# Refining a nanobody against plant glucosamine 6-phosphate N-acetyltransferase

The target is a green-plant glucosamine 6-phosphate N-acetyltransferase, an enzyme that helps make UDP-N-acetylglucosamine. The site combines a strand running from Lys9 to Asp15, the loop after it, and a neighbouring helical stretch that includes Leu55, Arg60 and Ala64. All structures here are computer models, and the effects on binding are predicted from them rather than measured.

Target sequence: MSKRKDTYKVVVIEDLDKGSIIATATLVVELKFIRGCSKCGHIEDVVVDSTYRGLRLGLRIIEALMKAAEEAGCYKVILDCSEENVPFYEKCGLIKKEVQCVRYL

Starting nanobody: QVQLQESGGGLVQAGGSLRLTCALSERTSSINLLGWFRQPPGKEREFVASLYWSSGEPHYTDSVKGRFTISRDNAENTLYLQMNSLKTEDTAVYYCAALVLSAESDGNFKLYWGQGTQVTVSS

Computed backbone of the complex, before any changes:
């Protein structure tokens, strides 16, 4: 049985001059009971400070999460994003696949 | 842990050239990306150029493409910015920055900054 730290991984980027977090994202590892209890990674809560855009912090943080998902044994990694952000995630090696359906409560 | 020291700034006439150097105080295999930023008088610090450590792939802001070249010397742990065809709007304090992957267990990144070096381009 996995501990909670095996389920969630938060990656941050800290600007040491300002002492502030300038990017963050989370990997959530889901155990699937179908297909032999395989693992699926979910990227959530991606936030990047746009004033640093030349460093491509989004790309760096997604690459770190993809590596973490591989090390955790995930067979895929998925996320939801706006149409505007699809090209960015395609640069990270993801492909557009399905759409999100939501009901607000 | 990582300390960055810029040098090579100074006063230069428009159309001239200058080469900035950033020395890293320690060897580290954890560097993800190196870059140059600049802060013009009265303005916010802005991106100039970056270099992805593993591939050497450079990226430039549009206003310096074709004039500036970012490069590195792995043996000397040194980052360079060759600035040609300088313009008065290139006047700024130039900062070296390093994006470093922290301890293996956490996988977090830290962005380190140098102290800055003044570049003044006179007409």
């Amino acid at each position: 049985m996995s501990k909670r730290k095996d389920t969630y991984k938060v990656v941050v980027i800290e600007d040491l001059d300002k002492g502030s977090i300038i990017a963050t994202a989370t990997l959530v590892v889901e155990l699937k009971f179908i297909r032999g209890c395989s693992k699926c990674g979910h990227i959530e809560d991606v936030v990047v400070d746009s004033t640093y855009r030349g460093l491509r912090l989004g790309l760096r943080i997604i690459e770190a999460l993809m590596k973490a998902a591989e090390e955790a044994g995930c067979y895929k990694v998925i996320l939801d994003c706006s149409e505007e952000n699809v090209p960015f995630y395609e640069k990270c090696g993801l492909i557009k696949k399905e759409v999100q359906c939501v009901r607000y409560l | 842990q990582v300390q960055l020291q810029e040098s090579g700034g100074g006063l230069v006439q428009a159309g001239g050239s200058l080469r900035l150097t950033c020395a890293l105080s320690e060897r580290t295999s954890s560097i993800n990306l190196l870059g140059w930023f600049r802060q013009p008088p009265g303005k916010e610090r802005e991106f100039v150029a970056s270099l992805y450590w593993s591939s050497g792939e450079p990226h430039y802001t549009d206003s310096v493409k074709g004039r500036f070249t970012i490069s590195r010397d792995n043996a000397e742990n040194t980052l360079y910015l060759q600035m040609n065809s300088l313009k008065t709007e290139d006047t700024a304090v130039y900062y070296c920055a390093a994006l470093v992957l922290s301890a293996e267990s956490d996988g977090n990144f830290k962005l380190y900054w140098g102290q800055g070096t003044q570049v003044t381009v006179s007409s």

Numbering is sequential along each chain, with no antibody scheme. The binder's CDR3 pairs with the target like an extra strand, through backbone hydrogen bonds from Phe109 and Leu111. CDR1, CDR2 and framework residues meet the helical stretch, while framework Arg45 forms a salt bridge with target Asp17. Each mutant is built on, and compared with, the best design so far, called the current lead. Replacements always refer to the binder.

## L33I/S105E

Leu33 in CDR1 rests against target Leu55, while Ser105 in CDR3 has no lasting contact. Replacing both is predicted to be advantageous, and the mutant becomes the current lead. Ile33 still meets Leu55, and Glu105 stays free. Isoleucine's branching may fit this hydrophobic spot better, but the contacts do not explain the gain.

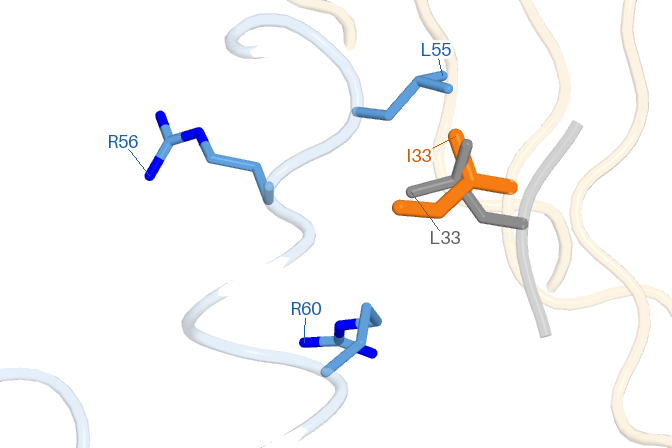
L33I near target Leu55, Arg56 and Arg60, with the old side chain gray, the new one orange and target residues blue. These views use one predicted model apiece and draw its polar contacts as dashes; the discussion ignores those that don't recur across predictions.

## L111F/Y112L

In CDR3, Leu111 nestles against target Asp15, Tyr52 and Leu55, and Tyr112 lies on target Leu16. This pair is predicted to be severely damaging. Phe111 keeps the backbone bonds and also reaches target Ile22, and Leu112 still touches Leu16. However, binder Arg45 loses its salt bridge and Trp113 no longer packs against target Asp15. The larger ring may nudge the neighbouring framework out of position.

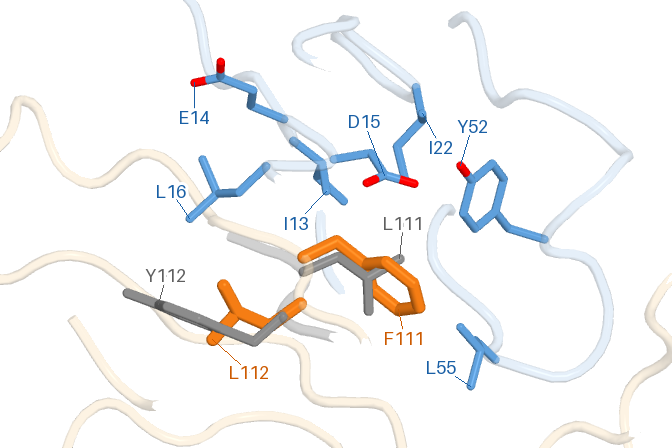
L111F/Y112L beside target Asp15, Leu16, Ile22, Tyr52 and Leu55.

## V100I/N108L

Val100 in CDR3 makes no persistent contact, whereas Asn108 touches target Val12 and hydrogen-bonds to its backbone. The replacements are predicted to be tolerated, leaving the current lead in place. Ile100 remains off the target. Leu108 keeps the packing but cannot make the side-chain bond; a new backbone bond from binder Gly107 to Val12 may compensate.

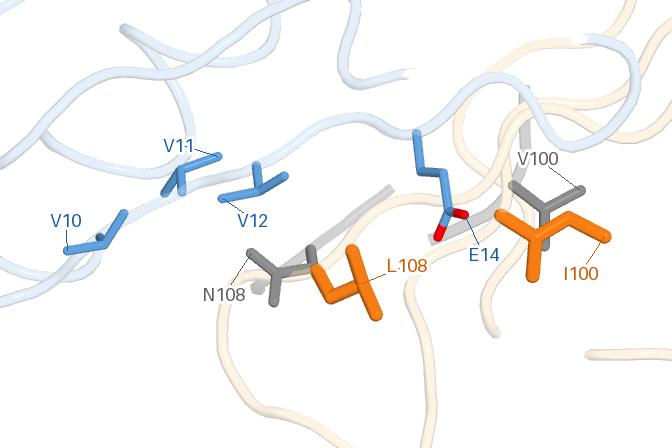
V100I/N108L, with target Val10, Val11, Val12 and Glu14.

## F109Y/K110G

Phe109 sits between strand and helix, against target Ile13, Arg60 and Ala64, and Lys110 leans on target Leu16. The mutant is predicted to be highly damaging. Tyr109 holds the backbone bonds and Ile13 but loses the helix, while Gly110 only grazes target Glu14 and Leu16. Glycine removes packing and adds flexibility, which could loosen the paired strand, though its effect is not isolated.

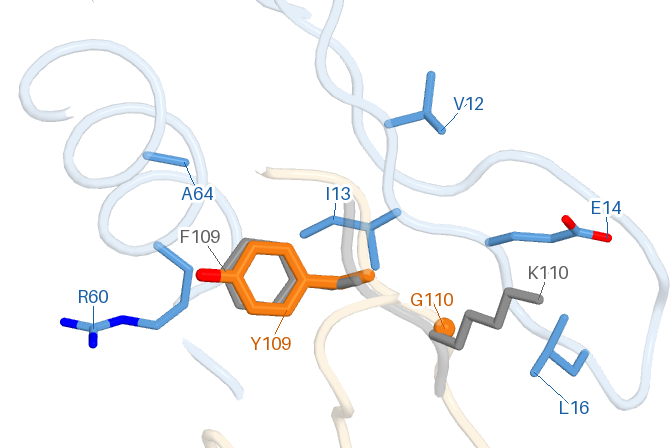
F109Y/K110G among target Ile13, Glu14, Leu16, Arg60 and Ala64.

## I33V/D106V/L111H

Ile33 and Leu111 both touch target Leu55, and Asp106 in CDR3 bonds through its backbone to target Lys9. Together, these replacements are predicted to be very damaging. The model finds no reliable binding arrangement, so new contacts cannot be read. Polar histidine may suit the largely hydrophobic niche poorly, although either valine could contribute.

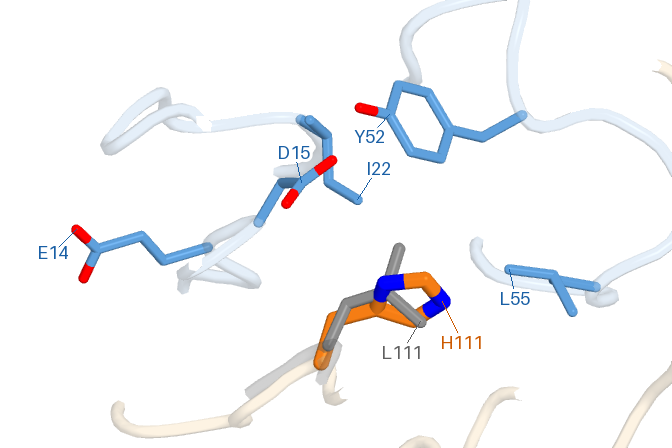
L111H near target Asp15, Ile22, Tyr52 and Leu55.

## N108D/L111Q

Asn108 bonds to target Val12, and Leu111 occupies its niche by target Tyr52 and Leu55. Again the change is predicted to be severely damaging, with no dependable pose. Partly burying glutamine's amide probably costs favourable contacts with water, and Asp108 cannot donate asparagine's side-chain hydrogen bond.

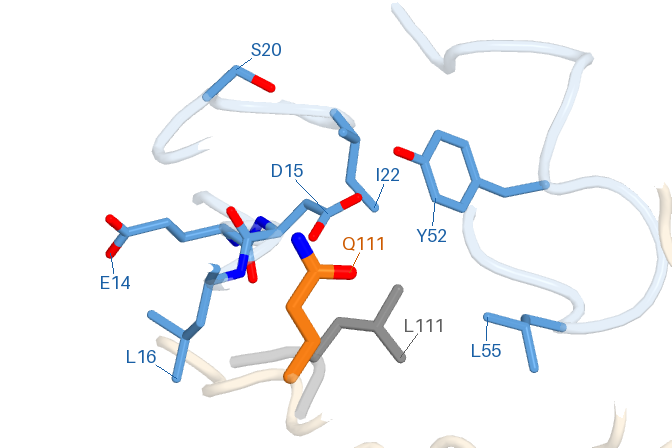
L111Q laid onto the current lead's pose, near target Asp15, Ile22, Tyr52 and Leu55.

## N32Q/Y52R

Asn32 in CDR1 hydrogen-bonds to target Arg60, and the binder's Tyr52 in CDR2 packs against the same arginine. This mutant is predicted to be advantageous and takes over as the current lead. Gln32 only brushes Arg60, while Arg52 lies along it and forms a salt bridge with target Glu63. That pairing may offset the repulsion between the arginines, but neither replacement is tested alone.

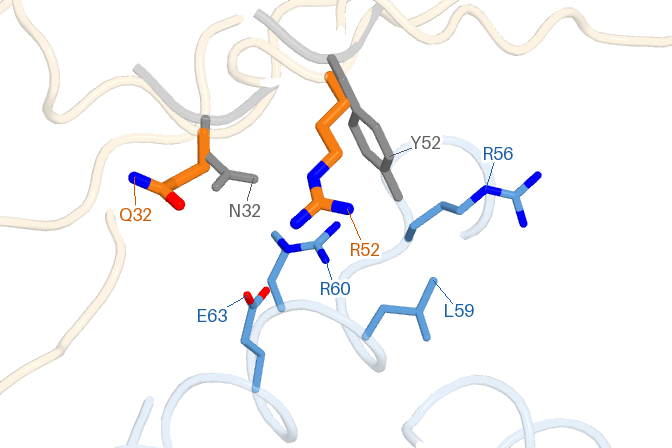
N32Q/Y52R beside target Arg56, Leu59, Arg60 and Glu63.

## S50Q/L111F/Y112N

Ser50 in CDR2 hydrogen-bonds to the backbone of target Gly54, Leu111 touches target Tyr52 and Leu55, and Tyr112 covers target Leu16. The combination is predicted to be damaging. Gln50 keeps its bond and adds packing on Leu55, and Asn112 stays on Leu16. Phe111 again reaches target Ile22, and again binder Arg45 loses Asp17 and Trp113 its packing on Asp15. The repetition points toward phenylalanine, although Tyr112 is replaced both times too.

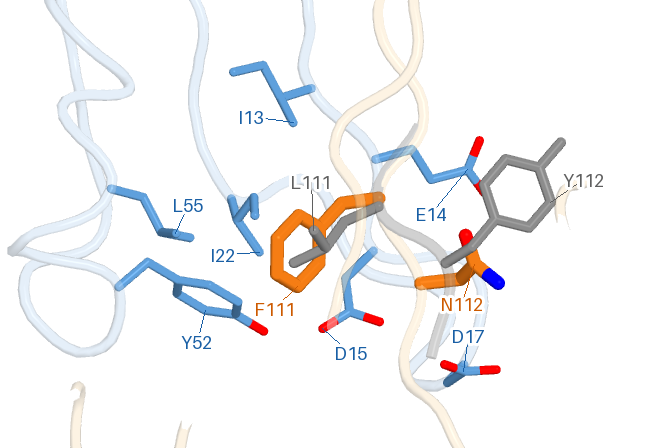
S50Q/L111F/Y112N shown at positions 111 and 112, with target Asp15, Asp17, Ile22, Tyr52 and Leu55.

## D106P/L111Q

Asp106 makes a backbone bond to target Lys9, and Leu111 packs against target Asp15, Tyr52 and Leu55. Replacing them is predicted to be strongly damaging, and the binder cannot be placed with confidence. Proline may distort the loop, but glutamine at 111 now recurs with a different partner and the same result, making it the likelier cause.

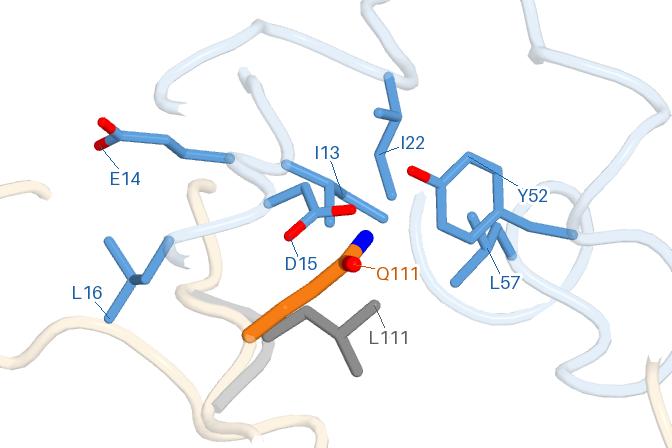
L111Q superimposed on the current lead's pose, with target Asp15, Ile22, Tyr52 and Leu57.

## R52N/F109M

Arg52 pairs with target Glu63, and Phe109 now contacts target Val11, Ile13, Arg60 and Ala64. The mutant is predicted to be tolerated, and the current lead stands. Asn52 loses the salt bridge and scarcely reaches Arg60. Met109 retains the backbone bonds and packs on Ile13 and Arg60. A flexible hydrophobic chain apparently can stand in for the ring, and the salt bridge seems dispensable, perhaps because the repulsion disappears with it.

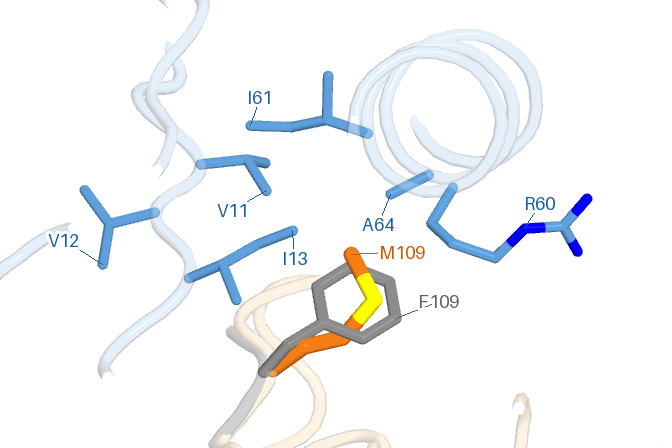
F109M among target Val11, Ile13, Arg60 and Ala64.

## F109D/L111I/Y112D

Phe109 and Leu111 pack between the target's strand and helical stretch, and Tyr112 rests on target Leu16. Changing all three is predicted to be extremely damaging, with no credible pose. Burying aspartate at 109 is probably costly, and Asp112 adds negative charge near an acidic stretch of the target. Isoleucine's own effect cannot be separated out.

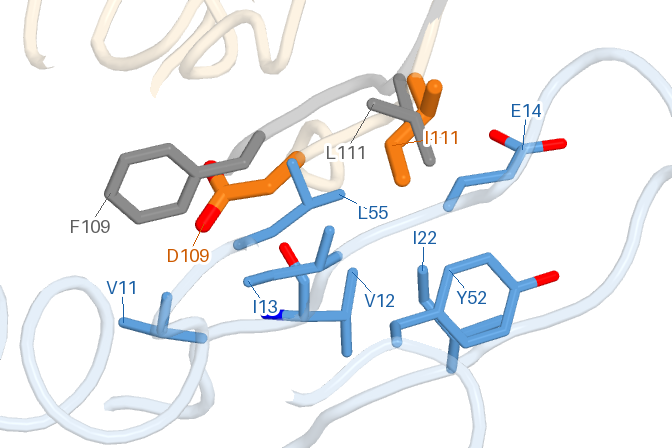
F109D/L111I laid onto the current lead's pose, near target Val11, Ile13, Tyr52 and Leu55.

## G107L/N108L/K110H

Gly107 in CDR3 only skims target Lys9 and Val11, Asn108 bonds to target Val12, and Lys110 touches target Leu16. This set is predicted to be advantageous and is carried forward. Leu107 packs against target Lys9, Val10, Val11, Ala64 and Leu65, and its backbone bonds to Val12. Leu108 and His110 stay on Val12 and Leu16, while binder Gln32 gains a hydrogen bond to target Arg60. Since N108L made little difference alongside V100I, filling the hydrophobic space at 107 is the most plausible explanation, though it is not isolated.

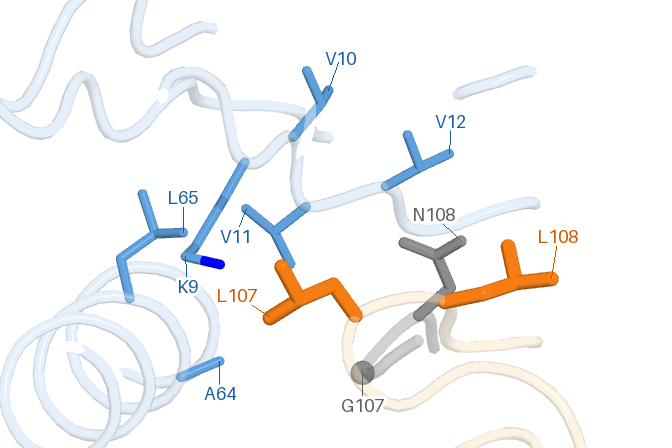
G107L/N108L against target Lys9, Val10, Val11, Val12, Ala64 and Leu65.

## H59R/Y112Q

His59 in CDR2 touches target Gly54, and Tyr112 lies on target Leu16. Both replacements together are predicted to be tolerated, without displacing the current lead. Arg59 packs on target Arg56 but brings positive charge near it and Lys91, so gain and cost may cancel. Gln112 still meets Leu16, suggesting that no ring is needed there and strengthening the earlier suspicion of Phe111.

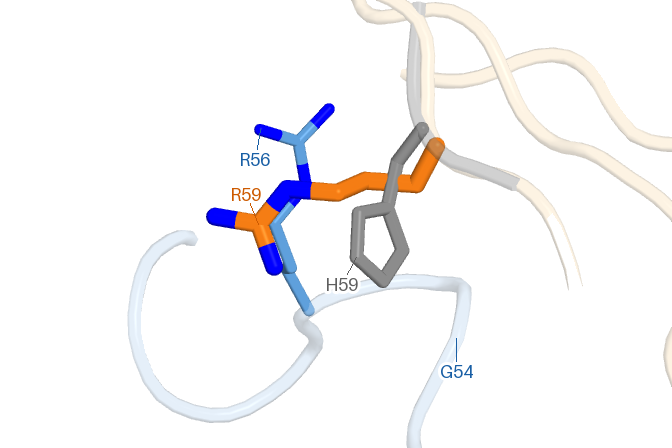
H59R near target Gly54 and Arg56.

## S50D/F109W

Ser50 bonds to target Gly54 and touches Leu55, while Phe109 spans target Val11, Ile13, Arg60 and Ala64. The pair is predicted to be heavily damaging. Asp50 bonds to the Leu55 backbone instead, and Trp109 loses Val11. Binder Gln32 also lets go of target Arg60, and Leu107 of Leu65. Tryptophan may crowd the groove, or a charge beside Leu55 may be costly.

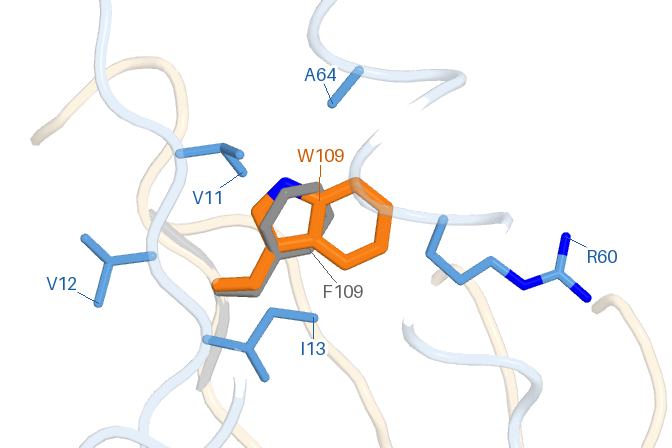
F109W among target Val11, Ile13, Arg60 and Ala64.

## E105D/F109Y

Glu105 has no stable contact, and Phe109 fills the groove between target Ile13 and Ala64. This mutant is predicted to be tolerated, so the current lead is kept. Asp105 stays free. Tyr109 preserves the ring's packing and adds a hydrogen bond to target Arg60, although binder Ser50 and Leu107 lose some packing. Tyrosine can evidently fit here, which suggests that glycine was the larger problem in F109Y/K110G.

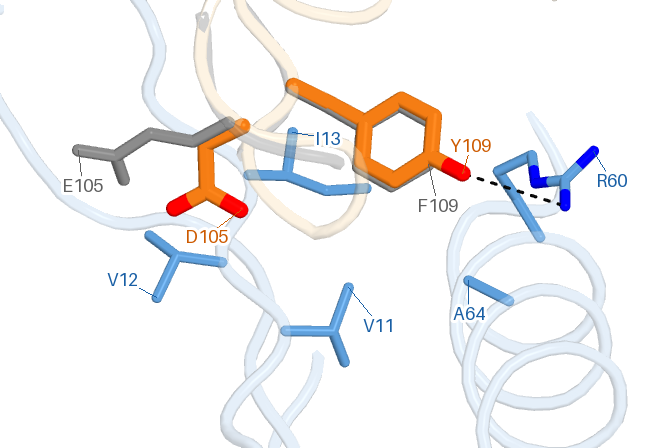
E105D/F109Y, with target Val11, Ile13, Arg60 and Ala64.

## F109E/L111W

Phe109 packs around target Ile13, and Leu111 against target Tyr52 and Leu55. Their replacement is predicted to be severely damaging, leaving no trustworthy pose. Glutamate probably puts charge into a hydrophobic groove, while tryptophan may overfill a niche where even phenylalanine seems too large.

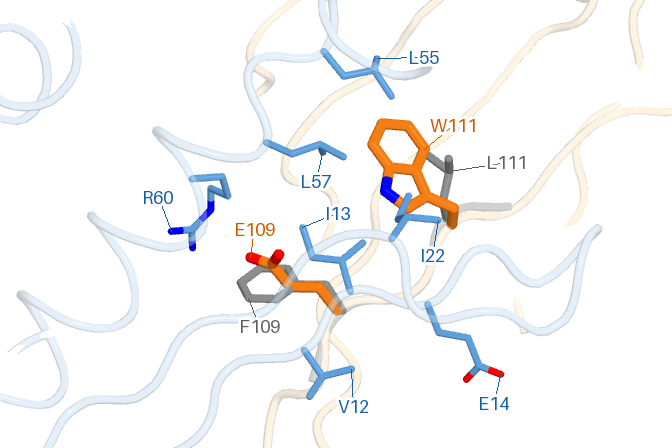
F109E/L111W overlaid on the current lead's pose, near target Ile13, Ile22, Leu55 and Arg60.

## The final design

The best design overall carries N32Q/L33I/Y52R/S105E/G107L/N108L/K110H. It is predicted to bind far better than the starting nanobody, with a confidently modelled interface.

Final sequence: QVQLQESGGGLVQAGGSLRLTCALSERTSSIQILGWFRQPPGKEREFVASLRWSSGEPHYTDSVKGRFTISRDNAENTLYLQMNSLKTEDTAVYYCAALVLSAEEDLLFHLYWGQGTQVTVSS

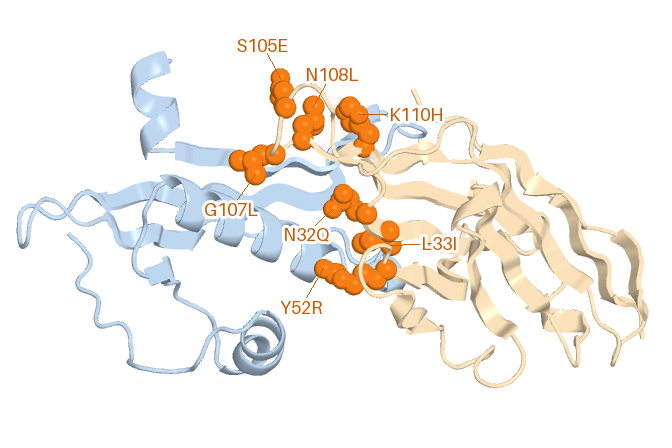
The final complex, with the target pale blue, the binder pale orange and side chains that differ from the start as orange spheres.

## What this target wants from a binder

The predictions favor a CDR3 that pairs its backbone with target Val12, Glu14 and Leu16 and presents hydrophobic side chains at 107, 109 and 111. Leucine at 107 covers the patch by target Val11, Ala64 and Leu65. Position 109 accepts phenylalanine, tyrosine or methionine. Leucine is the safest choice at 111, since every mutant replacing it fares worse, though always with other changes.

Around this core, the models favor hydrophobic packing from binder position 33 onto target Leu55, polar residues at 32 and 52 facing target Arg60 and Glu63, and keeping framework Arg45 and Trp113 against target Asp17 and Asp15. Binder positions 59, 100, 105, 108 and 112 allow some variation.

The predictions argue against acidic residues at 109, polar or bulky ones at 111, glycine at 110, and the S50D/F109W combination. They favor filling vacant hydrophobic space while leaving the strand pairing and its neighbouring contacts undisturbed.